Shaping a minibinder for an IS200-like transposase domain

The site on this target poses a mixed chemical problem. It offers greasy leucine, isoleucine and aromatic side chains, but among them sit positively charged arginines and stretches of polar backbone. A binder has to cover the oily parts without stranding the polar groups, which give up contact with water when they are buried.

The target is a transposase IS200-like domain-containing protein from Gammaproteobacteria, and the sequence may be just one domain of it: MKDRNSSILIENINCLTTAFRSVRNQIPFKTIALVVLPDHLHTLWELPKNDSNYSLRWRLIKTYFSKSLINSGVLLSKNKRGEYSLWQRRFWEHRIRNEVDLTTHINYIHYNPVKHKLVNLASDWQYSSIHRYIRQGIISENWGGIRDLRGNFGEEY

The starting binder is a helical miniprotein of 89 residues: MSRDSRSGFFGRDDEDDEAALLAYLKGFARQIAGRAPREREELIAEFIERIKGLTPREMRRILRVARRVFSPDEFAEFVRILRRRLRRR

Computed backbone of the complex, before any changes:
């Protein structure tokens, strides 16, 4: 079981942001949705039609982030495969195809902090792409409360 | 250049903003497809109420994406409702 008290991602969000930017500059991707929780993240990417290697992008992101933490003095542990054990592999590779389930996945990502009981309203979580959606008028700032079963996700959790 | 994580990661980014808008509007177009005219107008009006306070740049982006995603009739209806709601002041 992962360390539930770890906040390594949000405590080092600048390092994570830099890692994402560095990889994106090398191997393009667009972030449709992203939420960063204290010790894991959920994301949905749009990848180029001729380059769908999400595993390479993720490996590079993890490597750059981990090296940045080590250089700053943060102690990290590795699993049996030499991978830092705090990473959770919950992200989506998706090409834009007018899929109805796209909206469901976006809403799932943005609702996740409420599902984990970190906040009572999705827009109260600072480390979320939901603010990008709210700014553009796509989602109401009141979307995603504890009792909001009217959203396009149906999953209780 | 990004000065902190929030301005570059969760803040404005033209490519990610457009990708997010495109993905959502494709889903919205499917949601309104086949709806009765009154239901479609209500859904469009609700969306427009959320966007009417945006900057001219953001509004142009929405219109550009909507033009590509909506059918011509849906886009014309969207623009008609948008113009009506902007005059409410």

Every structure here, and the direction of every change in binding, is a computational prediction that no measurement has confirmed. Each mutant is compared with the parent sequence, meaning the best design up to that point.

Q: What does D13V do in the loop leading into the binder's second helix?

A: Predicted binding is sharply reduced. In the parent, binder Asp13 forms a salt bridge with target Arg24. Valine has no charge to offer that arginine, which may explain the loss, although the mutant cannot be placed reliably enough to inspect its contacts. Asp13 stays.

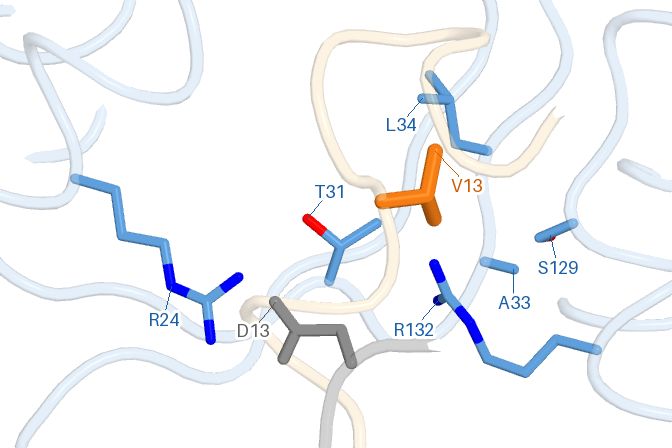
D13V laid onto the parent's pose near target Arg24, Thr31 and Arg132, with the old side chain in gray, the new one in orange and target residues in blue. In every panel, a dashed line is a polar contact in that particular model; some don't hold up in repeat predictions, and the text doesn't count them.

Q: How about R61E, a charge reversal in the fourth helix?

A: Predicted binding is essentially unchanged. Binder Arg61 only grazes target Gln136, and the glutamate finds no lasting partner. A few contacts shift elsewhere, but the charge at this fringe position seems to matter little. The swap is not kept.

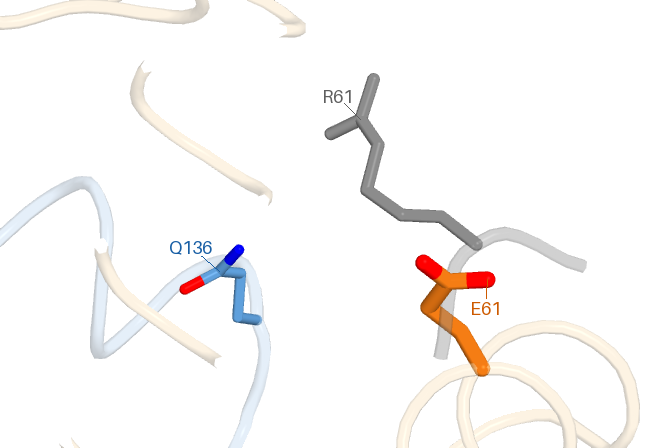
R61E beside target Gln136.

Q: What happens with A19Q, in the second helix?

A: The mutant comes out far behind in the prediction. Binder Ala19 rests against target Lys30, and with glutamine there the model finds no convincing way to seat the binder. Perhaps the longer side chain does not fit where a methyl group does. The alanine remains.

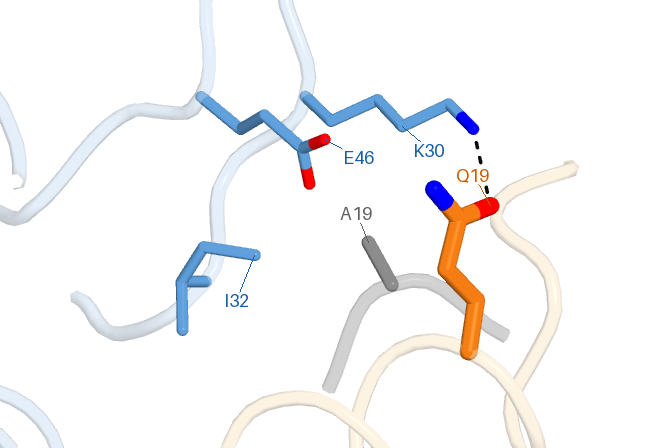
A19Q with target Lys30, Ile32 and Glu46.

Q: What about R50Q/E58Q, in the third and fourth helices?

A: Predicted binding is improved, and this mutant becomes the parent sequence. Binder Arg50 hydrogen-bonds to the backbone of target Gly137 and Ile138. Gln50 keeps the Ile138 bond and leans on Ile139. Binder Glu58 has no regular partner, whereas Gln58 hydrogen-bonds to the backbone of target Arg135.

Unlike glutamate, glutamine can donate a hydrogen bond to a backbone carbonyl, which may help here. Binder Tyr24 also gains contacts with target Thr103, Ile106 and Asn107. Because the swaps arrive together, neither can claim the credit alone.

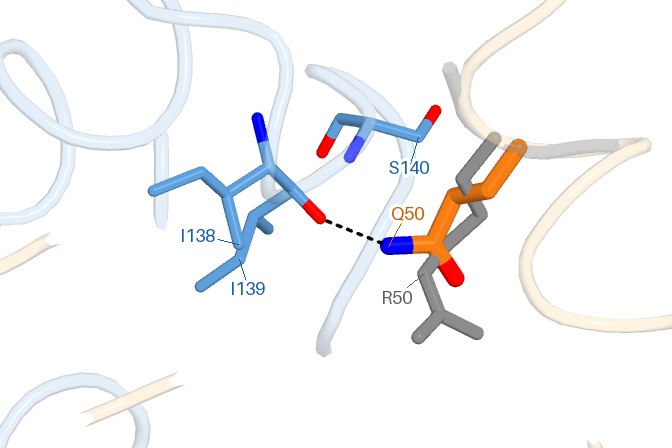
R50Q with target Ile138, Ile139 and Ser140, the old binder laid onto the new pose.

Q: And F47Q, which trades an aromatic ring for an amide in the third helix?

A: This one comes out ahead in the prediction and is carried forward. Binder Phe47 merely brushes target Ile138, and Gln47 makes no consistent target contact in this model. Nearby, binder Gln50 leaves target Ile138 and Ile139 for Trp143, while binder Leu21 picks up target Gln136. The benefit may be indirect, since the contacts at position 47 do not explain it.

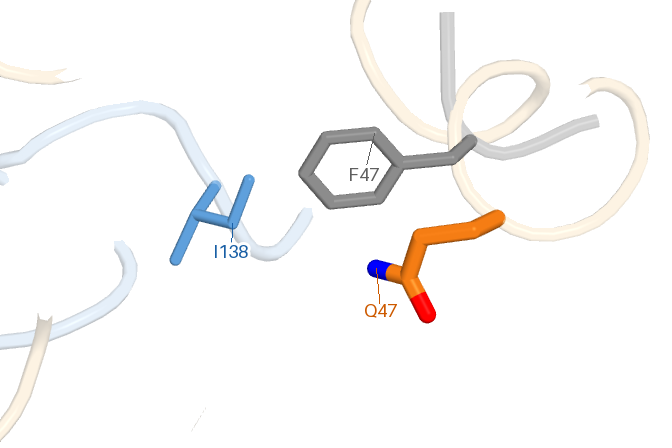
F47Q beside target Ile138.

Q: How does F28Y/I51L fare, with swaps in the second and third helices?

A: It falls behind in the prediction and is dropped. Binder residue 28 hydrogen-bonds to target Thr103 through its backbone with either ring in place. Binder Ile51, however, sits against target Ile138, while Leu51 hardly reaches it or Gly137. The Gln50 contact with target Trp143 also disappears. Looser packing at position 51 is a plausible cause, though neither swap is tested alone.

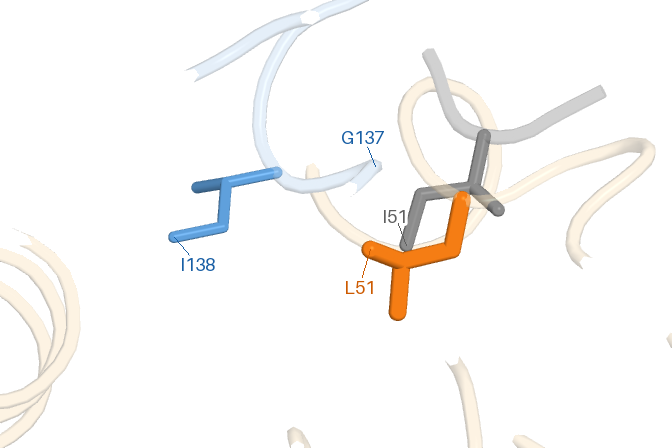
I51L with target Gly137 and Ile138.

Q: What comes of F9L/Q50F, in the first loop and third helix?

A: Predicted binding is reduced, so the parent stands. Binder Phe9 spreads across a hydrophobic patch of target Ile13, Leu16, Thr17, Phe20, Leu34 and Val36. The smaller leucine no longer reaches Ile13 or Val36, though its backbone hydrogen-bonds to target Arg132. Binder Phe50 still touches target Ser140 but loses Trp143. Either loss of packing could be responsible.

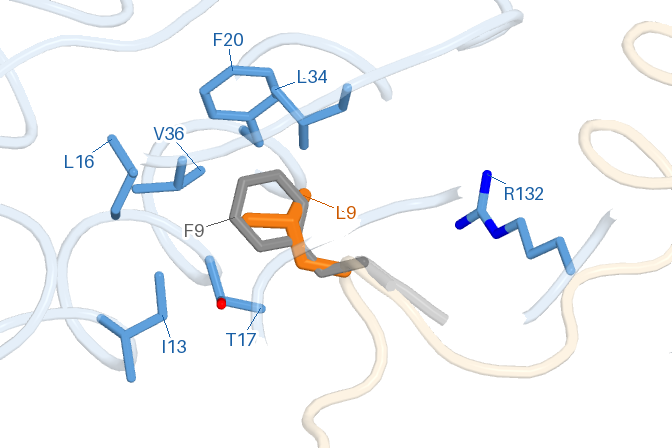
F9L with target Ile13, Leu16, Thr17, Phe20, Leu34, Val36 and Arg132.

Q: What does D17N do, early in the second helix?

A: It reduces predicted binding and is set aside. Binder Asp17 forms salt bridges with target Arg132 and Arg135. Asparagine is nearly the same shape and keeps the backbone hydrogen bond to target Gln136, but the salt bridges are gone. That points to the negative charge itself as the useful feature.

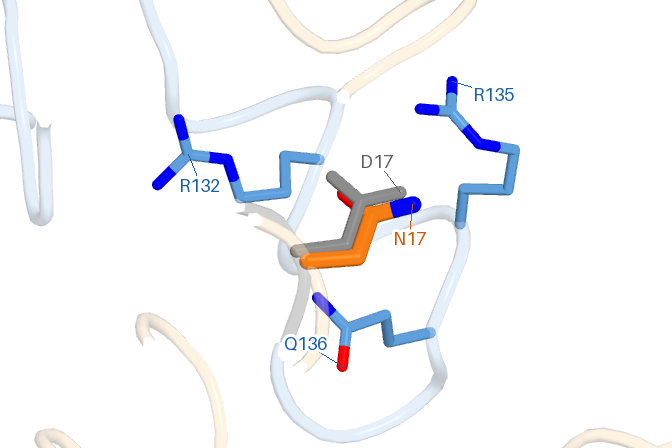
D17N with target Arg132, Arg135 and Gln136.

Q: How about S2M, at the binder's N-terminal end?

A: The prediction stays about level. Neither serine nor methionine keeps in touch with the target, so the added hydrophobic surface apparently has nothing to cover. The parent keeps Ser2.

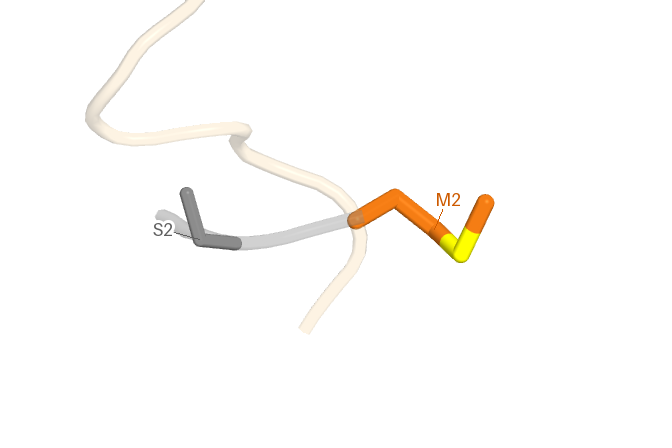
S2M, with the old binder laid onto the new pose and no target residue close enough to draw.

Q: What happens with D4I/Y24H, in the first and second helices?

A: Predicted binding drops steeply, and no trustworthy complex emerges. In the parent, binder Asp4 has no stable target contact, while binder Tyr24 nestles among target Thr103, Ile106, Tyr133, Ile138 and Ile139. Histidine is smaller and more polar, so it probably fills this largely greasy pocket poorly. That makes Y24H the likelier cause, though the pair does not prove it. Both swaps are discarded.

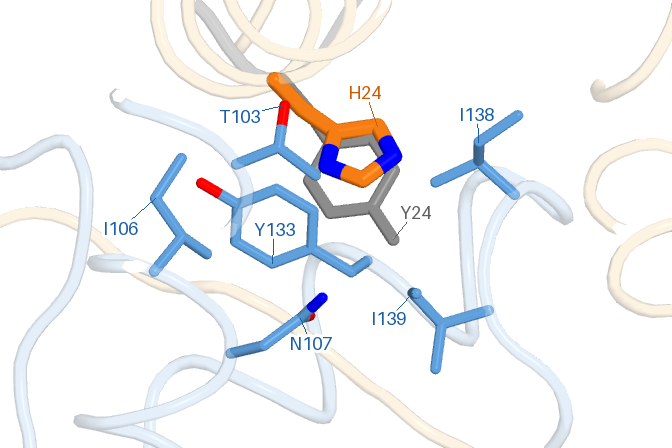
Y24H laid onto the parent's pose, with target Thr103, Ile106, Asn107, Tyr133, Ile138 and Ile139.

Q: What about D4S, in the first helix?

A: Predicted binding is about the same, and Asp4 is retained. Serine, like aspartate, makes no lasting target contact here. The charge at binder position 4 looks dispensable, which fits the suspicion about Y24H without showing that isoleucine is harmless.

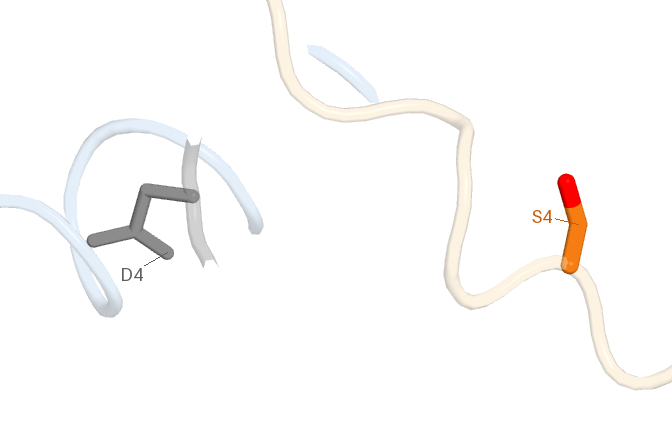
D4S, with the old binder laid onto the new pose and no target residue close enough to draw.

Q: What does D16G do near the start of the second helix?

A: The mutant comes out behind in the prediction and is not kept. Binder Asp16 pairs with target Arg24, lies against Thr31 and hydrogen-bonds to that residue's backbone. Glycine gives all this up and only skims target Arg132. Binder Phe10 also loses target Ile13 and Val36, suggesting that the aspartate helps position the preceding loop. Glycine's flexibility may loosen the helix as well.

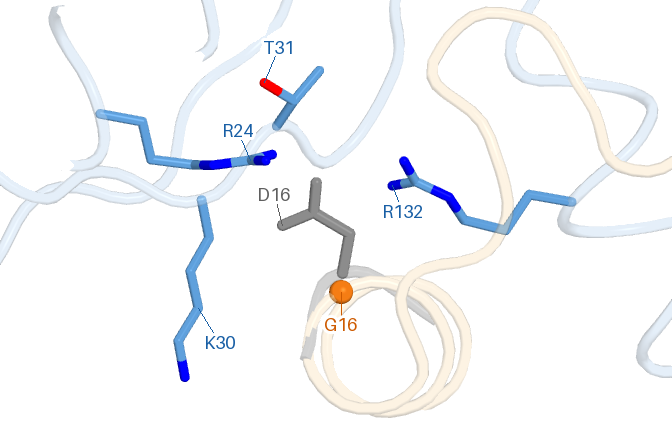
D16G with target Arg24, Lys30, Thr31 and Arg132.

Q: And G11I/L21V, in the first loop and second helix?

A: Predicted binding is greatly reduced. Binder Gly11 has only slight contact with the target, whereas Ile11 presses on target Thr31, Ser129 and Arg132. Meanwhile binder Phe9 slips off target Leu16, Thr17 and Phe20, and the shorter Val21 loses the contact that Leu21 makes with target Ile138. The added bulk may push the loop out of place, but the two effects cannot be separated. The parent is retained.

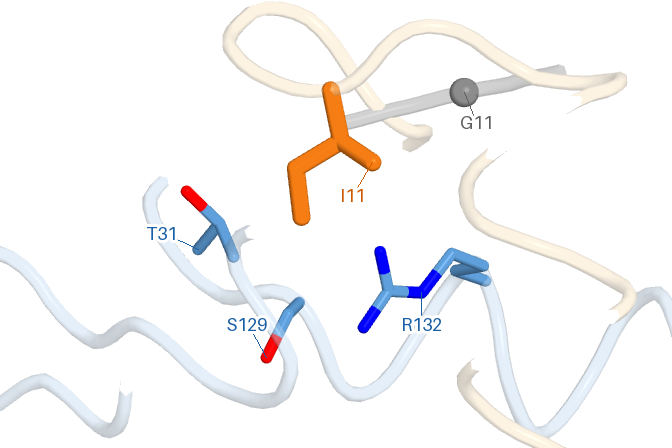
G11I with target Thr31, Ser129 and Arg132, the old binder laid onto the new pose.

Q: How does A23L fare, in the middle of the second helix?

A: It trails the parent in the prediction, so Ala23 stays. The binder's alanine touches target Ile32. Leucine keeps that contact and adds target Glu46, but binder Ala19 loses target Lys30. A greasy group beside a carboxylate is a poor match, and the extra bulk may nudge the helix away.

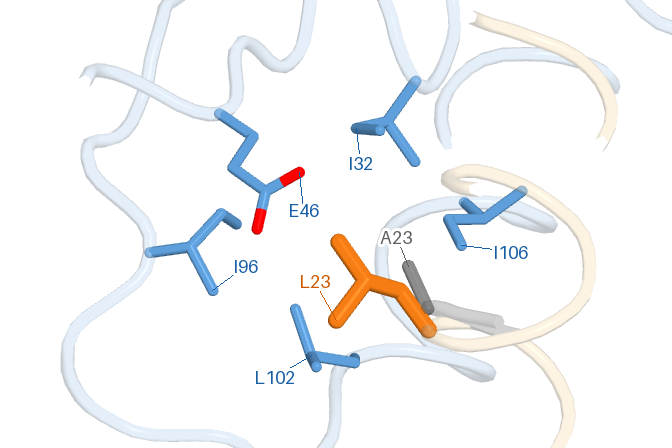
A23L with target Ile32, Glu46, Ile96, Leu102 and Ile106.

Q: What comes of L54I, in the loop after the third helix?

A: Predicted binding is improved, and the swap is adopted. Both side chains lie against target Gly137, so the visible differences are next door. Binder Gln47 gains a hydrogen bond to the backbone of target Ile138, and binder Gln50 gains one to the backbone of Ser140. Isoleucine branches closer to the main chain and may settle this corner. The Gln47 bond also appears in mutants that fall behind, so it is unlikely to be the whole explanation.

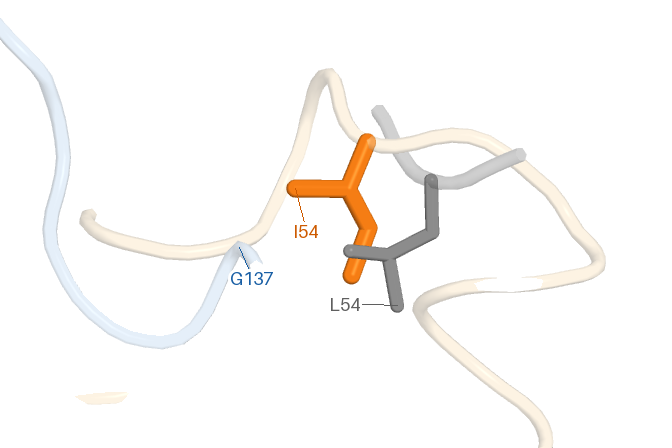
L54I beside target Gly137.

The best design overall carries F47Q/R50Q/L54I/E58Q and comes out far ahead of the start in the prediction, with a confidently modelled interface.

Its sequence is: MSRDSRSGFFGRDDEDDEAALLAYLKGFARQIAGRAPREREELIAEQIEQIKGITPRQMRRILRVARRVFSPDEFAEFVRILRRRLRRR

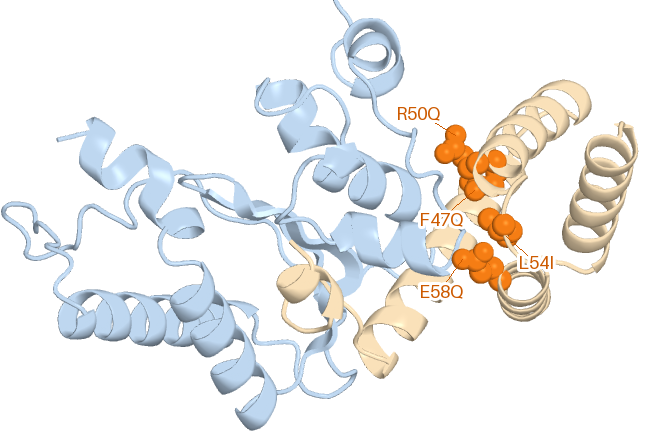
The final complex, with the target in pale blue, the binder in pale orange and the side chains that differ from the start as orange spheres.

So what does this target want from a binder? The predictions favor large aromatic side chains on its hydrophobic patches, with binder Phe9 and Phe10 around target Ile13 and Leu34, and binder Tyr24 among target Ile106, Tyr133 and Ile138. They favor negative charge at binder positions 13, 16 and 17, facing target Arg24, Arg132 and Arg135. Along the target's stretch from Arg135 to Ser140, the preferred combination is binder glutamines at 47, 50 and 58 for backbone hydrogen bonds, with Leu21, Ile51 and Ile54 for packing.

The predictions argue against neutralizing those aspartates or enlarging binder Ala19 and Ala23. Less certainly, because these swaps come in pairs, they also discourage adding bulk at binder Gly11 or shrinking Phe9, Leu21 or Tyr24. Swaps at binder positions 2, 4 and 61, tried singly, make little predicted difference.